The target was an anti-sigma factor antagonist from Alteromonadaceae.

Target sequence: MKISTQALPQNELLISIEGEFDALGCQSTKNEWDAISTQDNQLDIVLDLSATTFLDSSGVGAIVFLFKRIRAKRGSMKICGANGQPLELLDLLRVHRAIPITSSLHH

Starting nanobody (VHH), numbered sequentially along the chain: QVQLVESGGGLVQPGGRLRLSCAASGFTGDILRVQWYRQSPGTERELVAAIYIVDDGTDYGDSVKGRFTISRDNAKTTVYLEMNSLKPEDTATYYCSAFHDLTTYWGRGTQVTVSS

Predicted starting complex, target first:
């Protein structure tokens, strides 16, 4: 699992997850995820799951953790590019009711 | 060891109320969805109510909406089903279920009987 970050226009932070967003991936990237979740520089988050090949309960837990922290700071979060098994799991859990999910970064 | 234990079932008259409890233990990490299902003899299990980790969102089966309420405690280890205005058609075995690690876990069930 690889995490990448990129500043976007209008003070958005793009977070890209490549590979398996699972227990092992979360464990190996914990410090990175914690740093992203505690930063105050960009509070409008775009989580790009287009290169995410697998998602489990650990991955969803990490997403919910980030979402709660961003919302507590009055920021926003959306998910883009989810497909395959990750999208199916997010739909099963009704994540779209709290976190908007789109097919791409652009409308 | 993962375990789901239901309690609070029993015999009640029509118009009565019951509160079911589901105690969850042995799960590693957060439980993303907990739900109540029910089953009468000769039927498939039907969803009664669900509660999600994201914003404590809830879903209800059409036949129980407005009468039943799902909730959980502050420690998020116990999930409740408050059942009001009970009808004979609510008679069933009620099962607690948890979705965790892409697997659905089931309790043993608790019987609810609504009869005069």
């Amino acid at each position: 699992m690889k995490i990448s970050t990129q500043a976007l226009p209008q003070n958005e932070l793009l977070i890209s997850i490549e590979g398996e967003f699972d227990a092992l991936g979360c464990q190996s990237t914990k410090n990175e995820w914690d740093a992203i979740s505690t930063q105050d520089n960009q509070l409008d988050i775009v989580l790009d799951l287009s290169a995410t090949t697998f998602l489990d309960s650990s991955g969803v837990g990490a997403i919910v953790f980030l979402f709660k922290r961003i919302r507590a700071k009055r920021g926003s979060m959306k998910i883009c590019g989810a497909n395959g098994q990750p999208l199916e799991l997010l739909d099963l859990l009704r994540v779209h009711r709290a976190i908007p999910i789109t097919s791409s970064l652009h409308h | 060891q993962v375990q789901l234990v239901e309690s609070g079932g029993g015999l009640v008259q029509p118009g009565g109320r019951l509160r079911l409890s589901c105690a969850a233990s042995g799960f590693t990490g957060d439980i993303l969805r907990v739900q109540w299902y029910r089953q009468s003899p000769g039927t498939e299990r039907e969803l009664v109510a669900a509660i999600y980790i994201v914003d404590d969102g809830t879903d209800y089966g059409d036949s129980v909406k407005g009468r039943f309420t799902i909730s959980r405690d502050n420690a998020k280890t116990t999930v409740y089903l408050e059942m009001n205005s009970l009808k004979p058609e609510d008679t069933a075995t009620y099962y607690c279920s948890a979705f965790h690690d892409l697997t659905t876990y089931w309790g043993r069930g608790t019987q609810v009987t609504v009869s005069s």

Every structure and outcome described here was predicted by computation, and none was measured.

## Variant 1: Y52→I

The starting nanobody served as the template, the best design so far, on which swaps were made. In its CDR2, Y52 lay against target L93 and R94. The swap Y52→I was strongly disfavored by the calculation and was dropped. The variant could not be placed reliably on the target, so its contacts were unknown. A short, branched side chain probably could not cover the surface reached by the tyrosine ring.

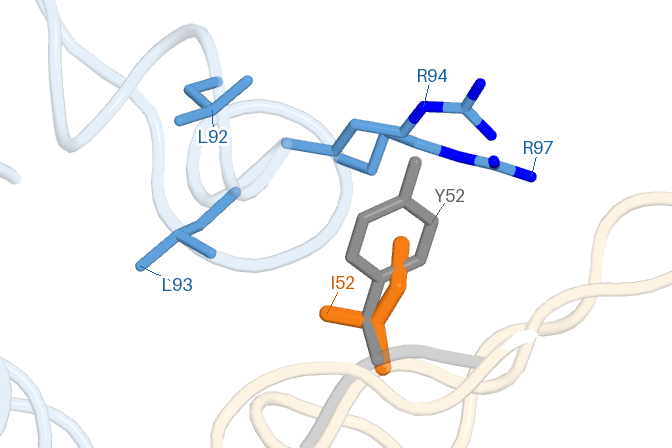
Y52→I beside target L93 and R94, with the old side chain in gray, the new one in orange and target residues in blue. The close-ups each come from a single predicted structure, whose polar contacts are dashed; the text follows the consensus of the predictions, so the two can differ.

## Variant 2: Y52→E

Y52→E put a carboxylate in place of the same ring, next to target L93 and the positively charged R94. This variant ranked far lower than the template, with no dependable binding geometry. An opposite charge near the arginine apparently could not substitute for broad aromatic contact.

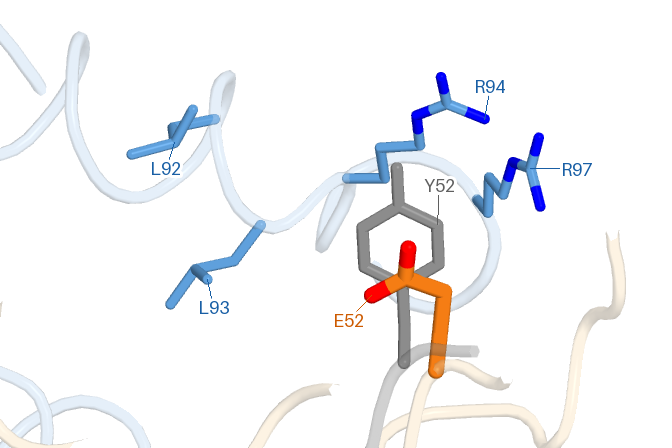
Y52→E near target L92, L93, R94 and R97.

## Variant 3: R33→K

In CDR1, R33 rested on target L92, and R33→K kept its charge while removing the guanidinium group. The prediction was essentially unchanged, and the template kept arginine. Lysine only grazed target L92 and L93, suggesting that the arginine's contact had brought little net benefit.

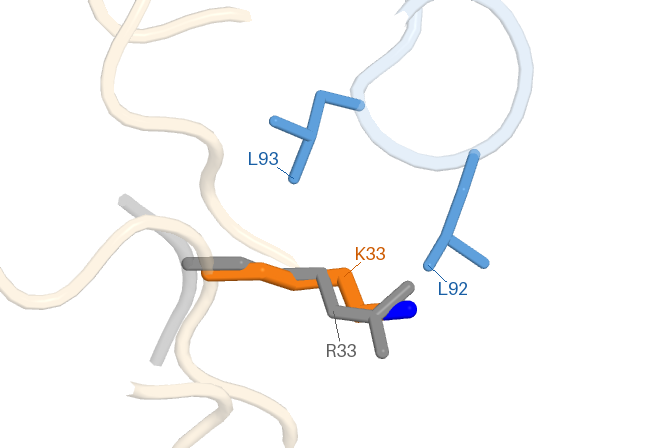
R33→K with target L92 and L93.

## Variant 4: T58→W and L102→N

T58→W enlarged a CDR2 residue that brushed target R97, while L102→N placed an amide where a CDR3 leucine had met target F54 and L89. The pair came out behind in the prediction and was discarded. W58 still only brushed R97, N102 kept just a faint contact with F54, and binder R33 lost its packing against target L92. Lost hydrophobic contact at position 102 was a plausible cause, although neither swap was tested alone.

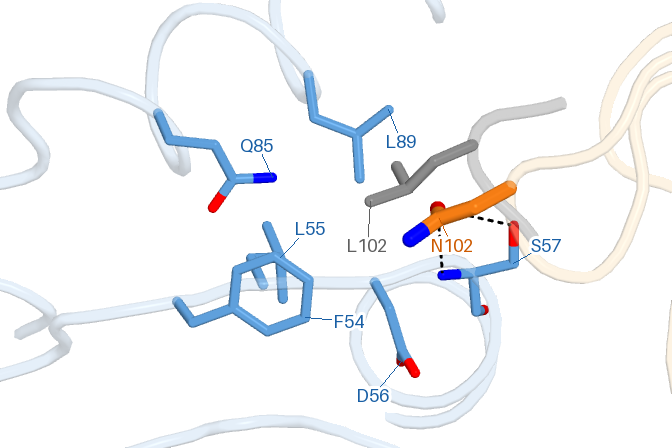
L102→N among target residues including F54 and L89.

## Variant 5: D59→Y and H100→D

D59→Y removed a CDR2 carboxylate that formed salt bridges with target R94 and R97. Alongside it, H100→D altered a CDR3 residue in light contact with target S57. The calculation disfavored the combination heavily, and the template stood. No trustworthy complex emerged. Removal of the salt bridges seemed the likelier cause, but a cost from D100 could not be excluded.

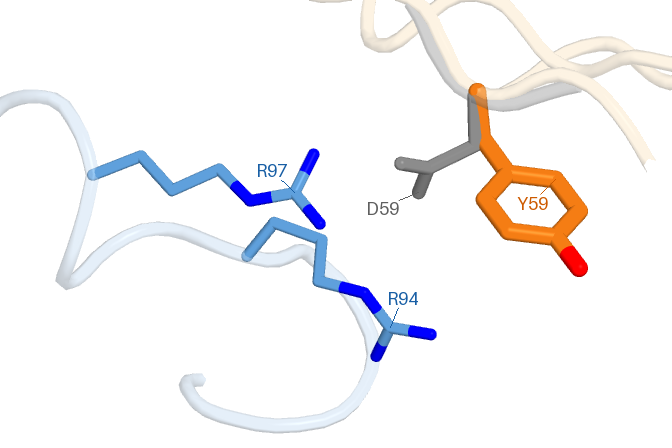
D59→Y with target R94 and R97, the variant laid onto the earlier design's pose.

## Variant 6: R33→L and Y52→A

R33→L changed the residue resting on target L92, and Y52→A cut the ring beside target L93 and R94 back to a methyl group. The variant fell far behind in the prediction, and neither swap was kept. Its position on the target was uncertain, as with the earlier replacements of Y52. That resemblance pointed to the missing ring, though the effect of L33 remained unresolved.

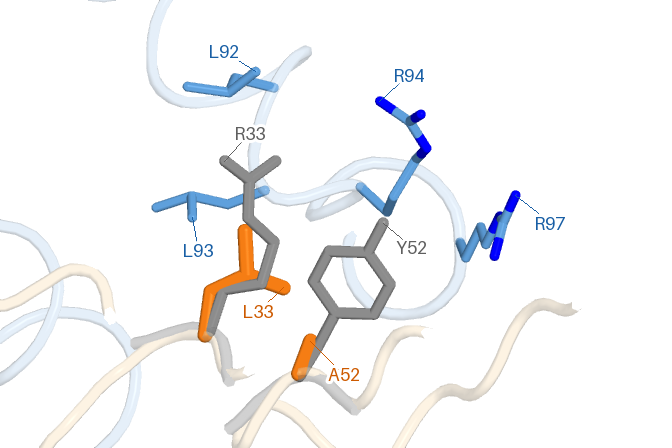
R33→L and Y52→A near target L92, L93 and R94, superimposed on the earlier design's pose.

## Variant 7: D30→Y

D30, in CDR1, had no persistent contact with the target. With D30→Y the modelled interface improved, and this variant became the template. The tyrosine settled against G61 in a target helix, while binder R33 loosened its contact with target L92. Because glycine has no side chain, it leaves a shallow patch of helix exposed, and the flat ring probably gained by covering it.

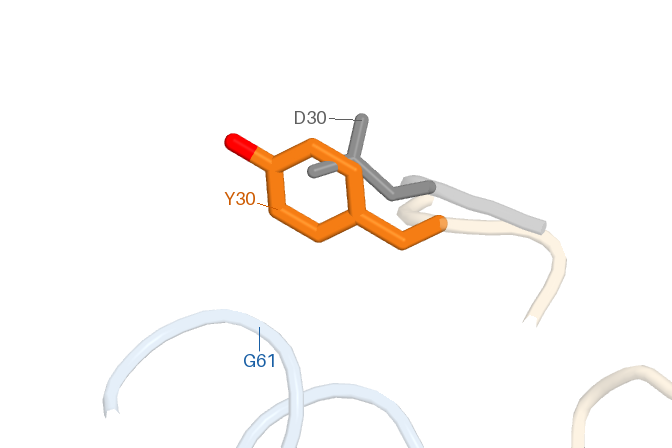
D30→Y beside target G61.

## Variant 8: L102→F

On the template now carrying Y30, L102→F enlarged the leucine that lay against target F54 and L89. The variant ranked lower, so leucine stayed. Phenylalanine kept both partners and also reached target Q85, and the contacts therefore did not explain the decline. The site may have suited the shape of leucine better than a bulkier, rigid ring.

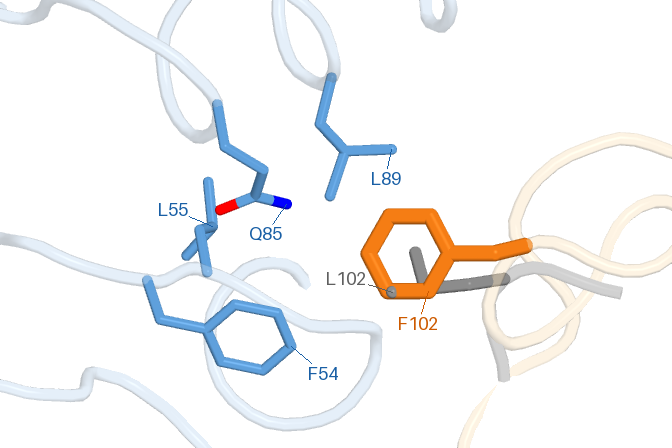
L102→F with target F54, Q85 and L89.

## Variant 9: L32→M

CDR1 residue L32 was nestled among target S57, V60 and L93. L32→M, which offered a longer and more flexible hydrophobic chain, was disfavored by the calculation and set aside. Methionine reached the same residues, but binder Y30 lost its contact with target G61. The swap may have shifted the loop enough to unseat the nearby tyrosine.

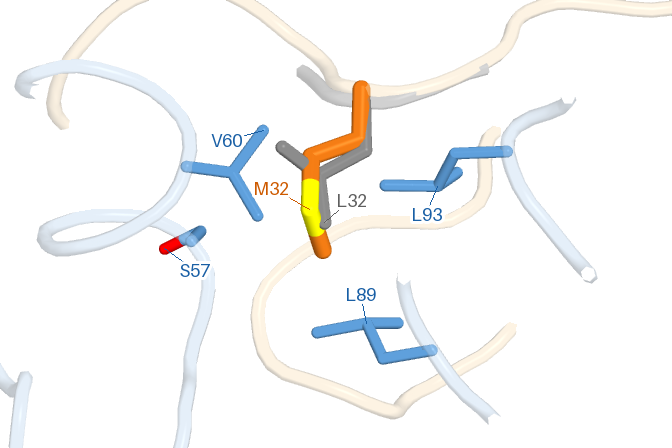
L32→M among target S57, V60, L89 and L93.

## Variant 10: I53→W and L102→I

I53→W added bulk to a CDR2 residue that skimmed target V60 and V64. L102→I moved the branch point of the side chain lying on target F54 and L89. The modelled interface deteriorated sharply, and the template was retained.

Several contacts nevertheless appeared. W53 lay against target G61 and V64 and made a backbone hydrogen bond to K68, and binder D101 gained backbone hydrogen bonds with target S57. However, I102 traded target L89 for D56 while keeping F54, and the salt bridge from binder D55 to target R71 disappeared. These losses may have outweighed the gains, but the cost could not be assigned to either swap.

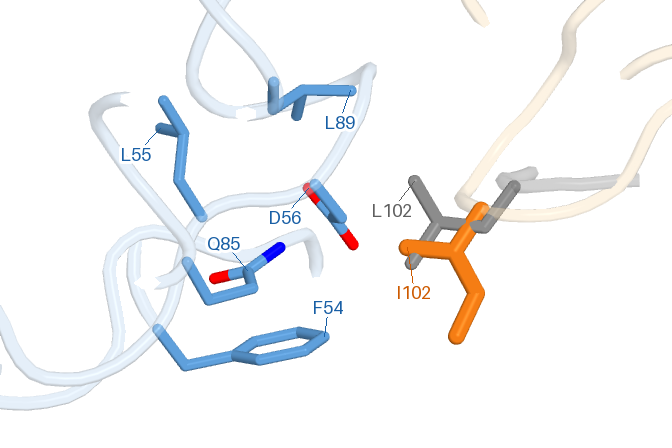
L102→I near target F54, D56 and L89.

## Variant 11: V34→D and Y52→E

V34→D introduced a charge at a CDR1 position with no lasting target contact, and Y52→E again replaced the ring against target L93 and R94. Together the swaps were expected to hurt greatly, and both were dropped. No reliable arrangement of the complex was found. Y52→E alone had done the same on the starting design, so little could be learned about D34.

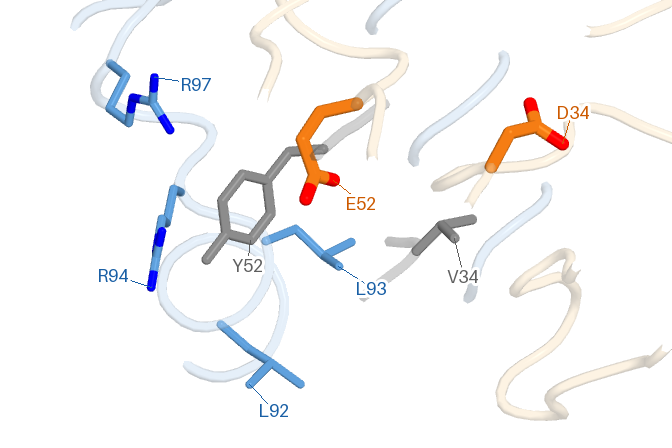
Y52→E and V34→D, shown with target L92, L93, R94 and R97.

## Variant 12: D59→I

D59→I exchanged the aspartate that bridged target R94 and R97 for a hydrophobic residue. It ranked far below the template and was not kept. The nanobody no longer had a well-defined placement. As a single swap, it gave more direct support than variant 5 to the inference that these arginines needed an acidic partner.

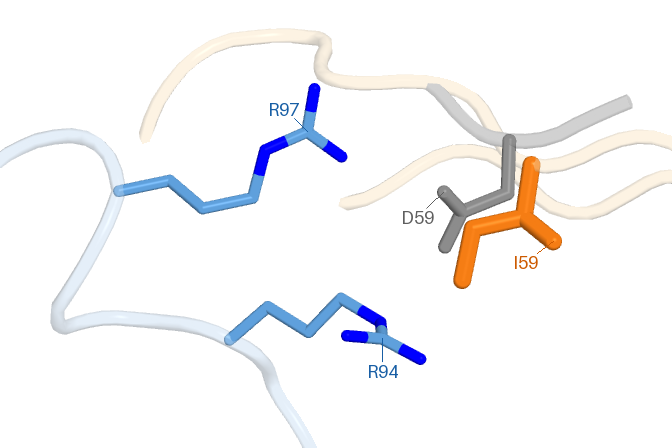
D59→I beside target R94 and R97.

## Variant 13: D59→K

D59→K kept a charged residue opposite target R94 and R97 but reversed its sign. The prediction put this variant far behind, again without a credible binding geometry, and aspartate remained. Lysine could not replace the salt bridges and may also have been repelled by the arginines.

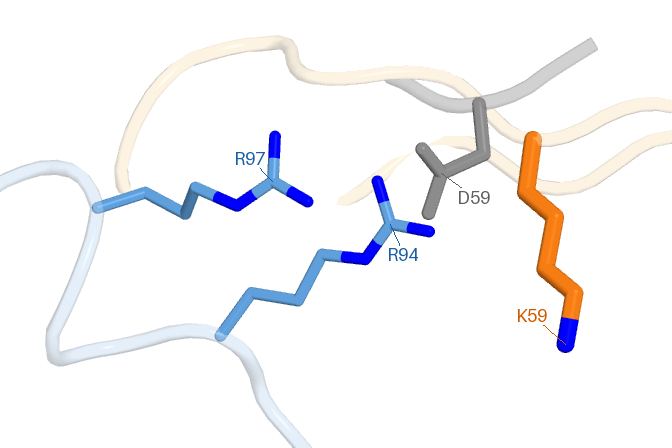
D59→K with target R94 and R97.

## Variant 14: Y30→T

Y30→T substituted a small polar side chain for the ring covering target G61. The modelled interface deteriorated, and the template kept tyrosine. T30 made no sustained target contact, although binder R33 returned to target L92. This mirrored variant 7 and suggested that covering G61 was worth more than the arginine's packing.

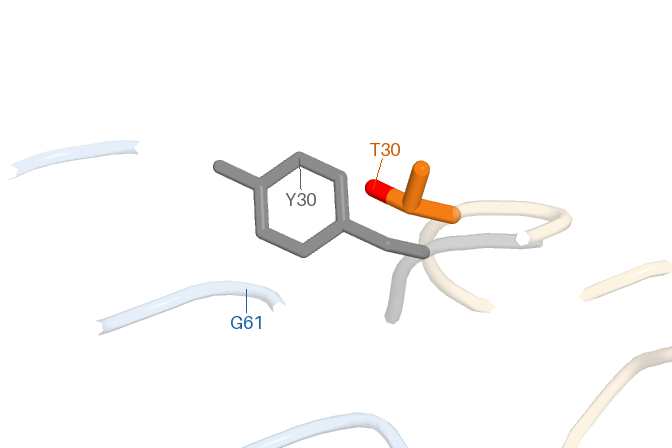
Y30→T beside target G61.

## Variant 15: I53→L

I53 made only glancing contact with target V60 and V64, and I53→L changed its branching without changing its size. The swap was expected to hurt and was left out. Leucine grazed target V64 and K68, while binder L102 gained contact with target D56. These small shifts offered no clear explanation.

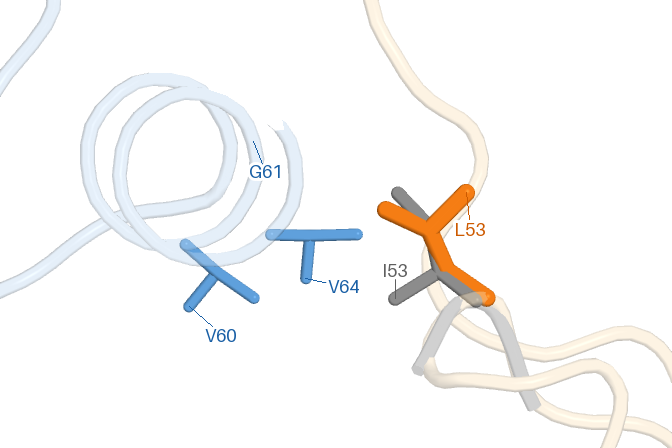
I53→L near target V60, G61 and V64.

## Variant 16: D59→E and H100→F

D59→E lengthened the acid paired with target R94 and R97. H100→F changed a residue that had no stable target contact in this template. The variant ranked about level and was not adopted. E59 preserved the salt bridges and also lay along R97, F100 lightly touched target S57, and binder D101 gained a backbone hydrogen bond to that serine. Unless the two swaps offset each other, negative charge appeared to matter more than length at position 59.

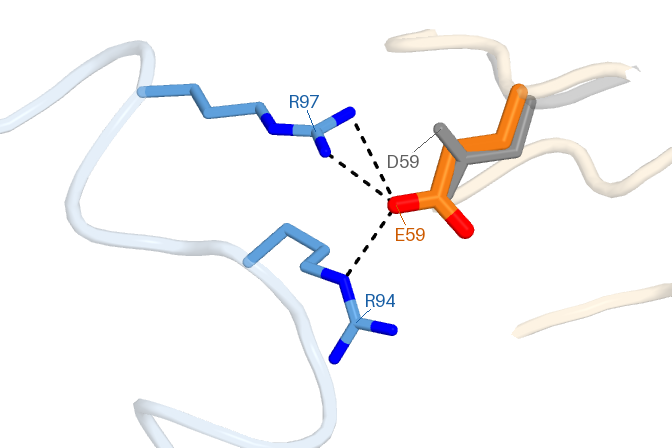
D59→E with target R94 and R97.

## Variant 17: R33→M and H100→Q

R33→M replaced an arginine that by now only skimmed target L92 and L93, and H100→Q replaced the histidine that lacked a steady partner. The pair came out ahead in the prediction, and both swaps entered the template. M33 sat against target L92, while Q100 just reached target S57. An uncharged, flexible chain plausibly suited the leucine surface better than arginine or lysine had, but neither swap was isolated, so the gain belonged to the pair.

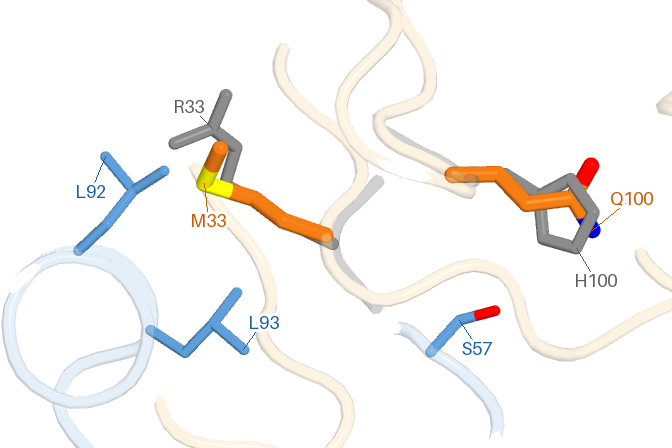
R33→M and H100→Q with target S57, L92 and L93.

## The resulting design and the target's preferences

Variant 17 was the best design overall, carrying D30→Y, R33→M and H100→Q. It ranked far higher than the starting nanobody, and its interface was predicted with moderate confidence.

Final sequence: QVQLVESGGGLVQPGGRLRLSCAASGFTGYILMVQWYRQSPGTERELVAAIYIVDDGTDYGDSVKGRFTISRDNAKTTVYLEMNSLKPEDTATYYCSAFQDLTTYWGRGTQVTVSS

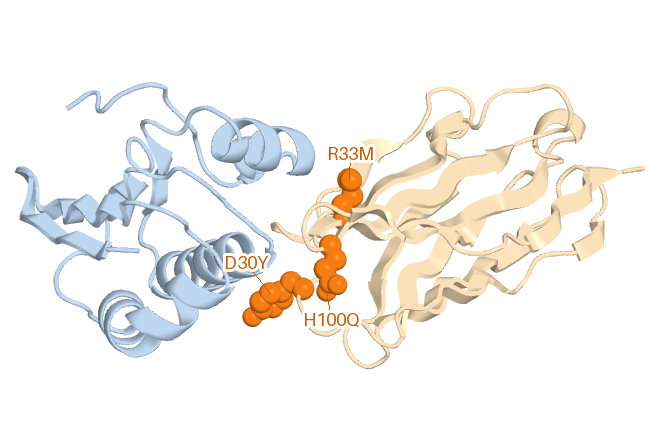
The final complex, with the target in pale blue, the binder in pale orange and the side chains changed from the start as orange spheres.

The predictions favored a binder that covered the target's hydrophobic surface and met its arginines with acids. The clearest preferences lay in CDR2: tyrosine at position 52, against target L93 and R94, and aspartate or glutamate at position 59, opposite target R94 and R97. In the final model, binder D55 also formed a salt bridge with target R71, and binder T58 made a backbone hydrogen bond to target R97, though neither contribution was tested separately.

In CDR1, the calculation favored a tyrosine ring at position 30 over target G61 and leucine at position 32 among target S57, V60 and L93. Methionine at position 33, on target L92, was favored in company with glutamine at position 100. In CDR3, leucine was the best residue tried at position 102, against target F54 and L89. Binder F99 covered target L89 and L92, and binder D101 hydrogen-bonded to target S57 despite the like charge of target D56 nearby, but neither was varied.

The changes most clearly to avoid, by these predictions, were loss of the ring at position 52 and loss of the negative charge at position 59, along with the combination of I53→W and L102→I. Even conservative hydrophobic swaps at positions 32, 53 and 102 ranked lower, which suggested that side-chain shape mattered there and that added contacts did not by themselves make a better interface.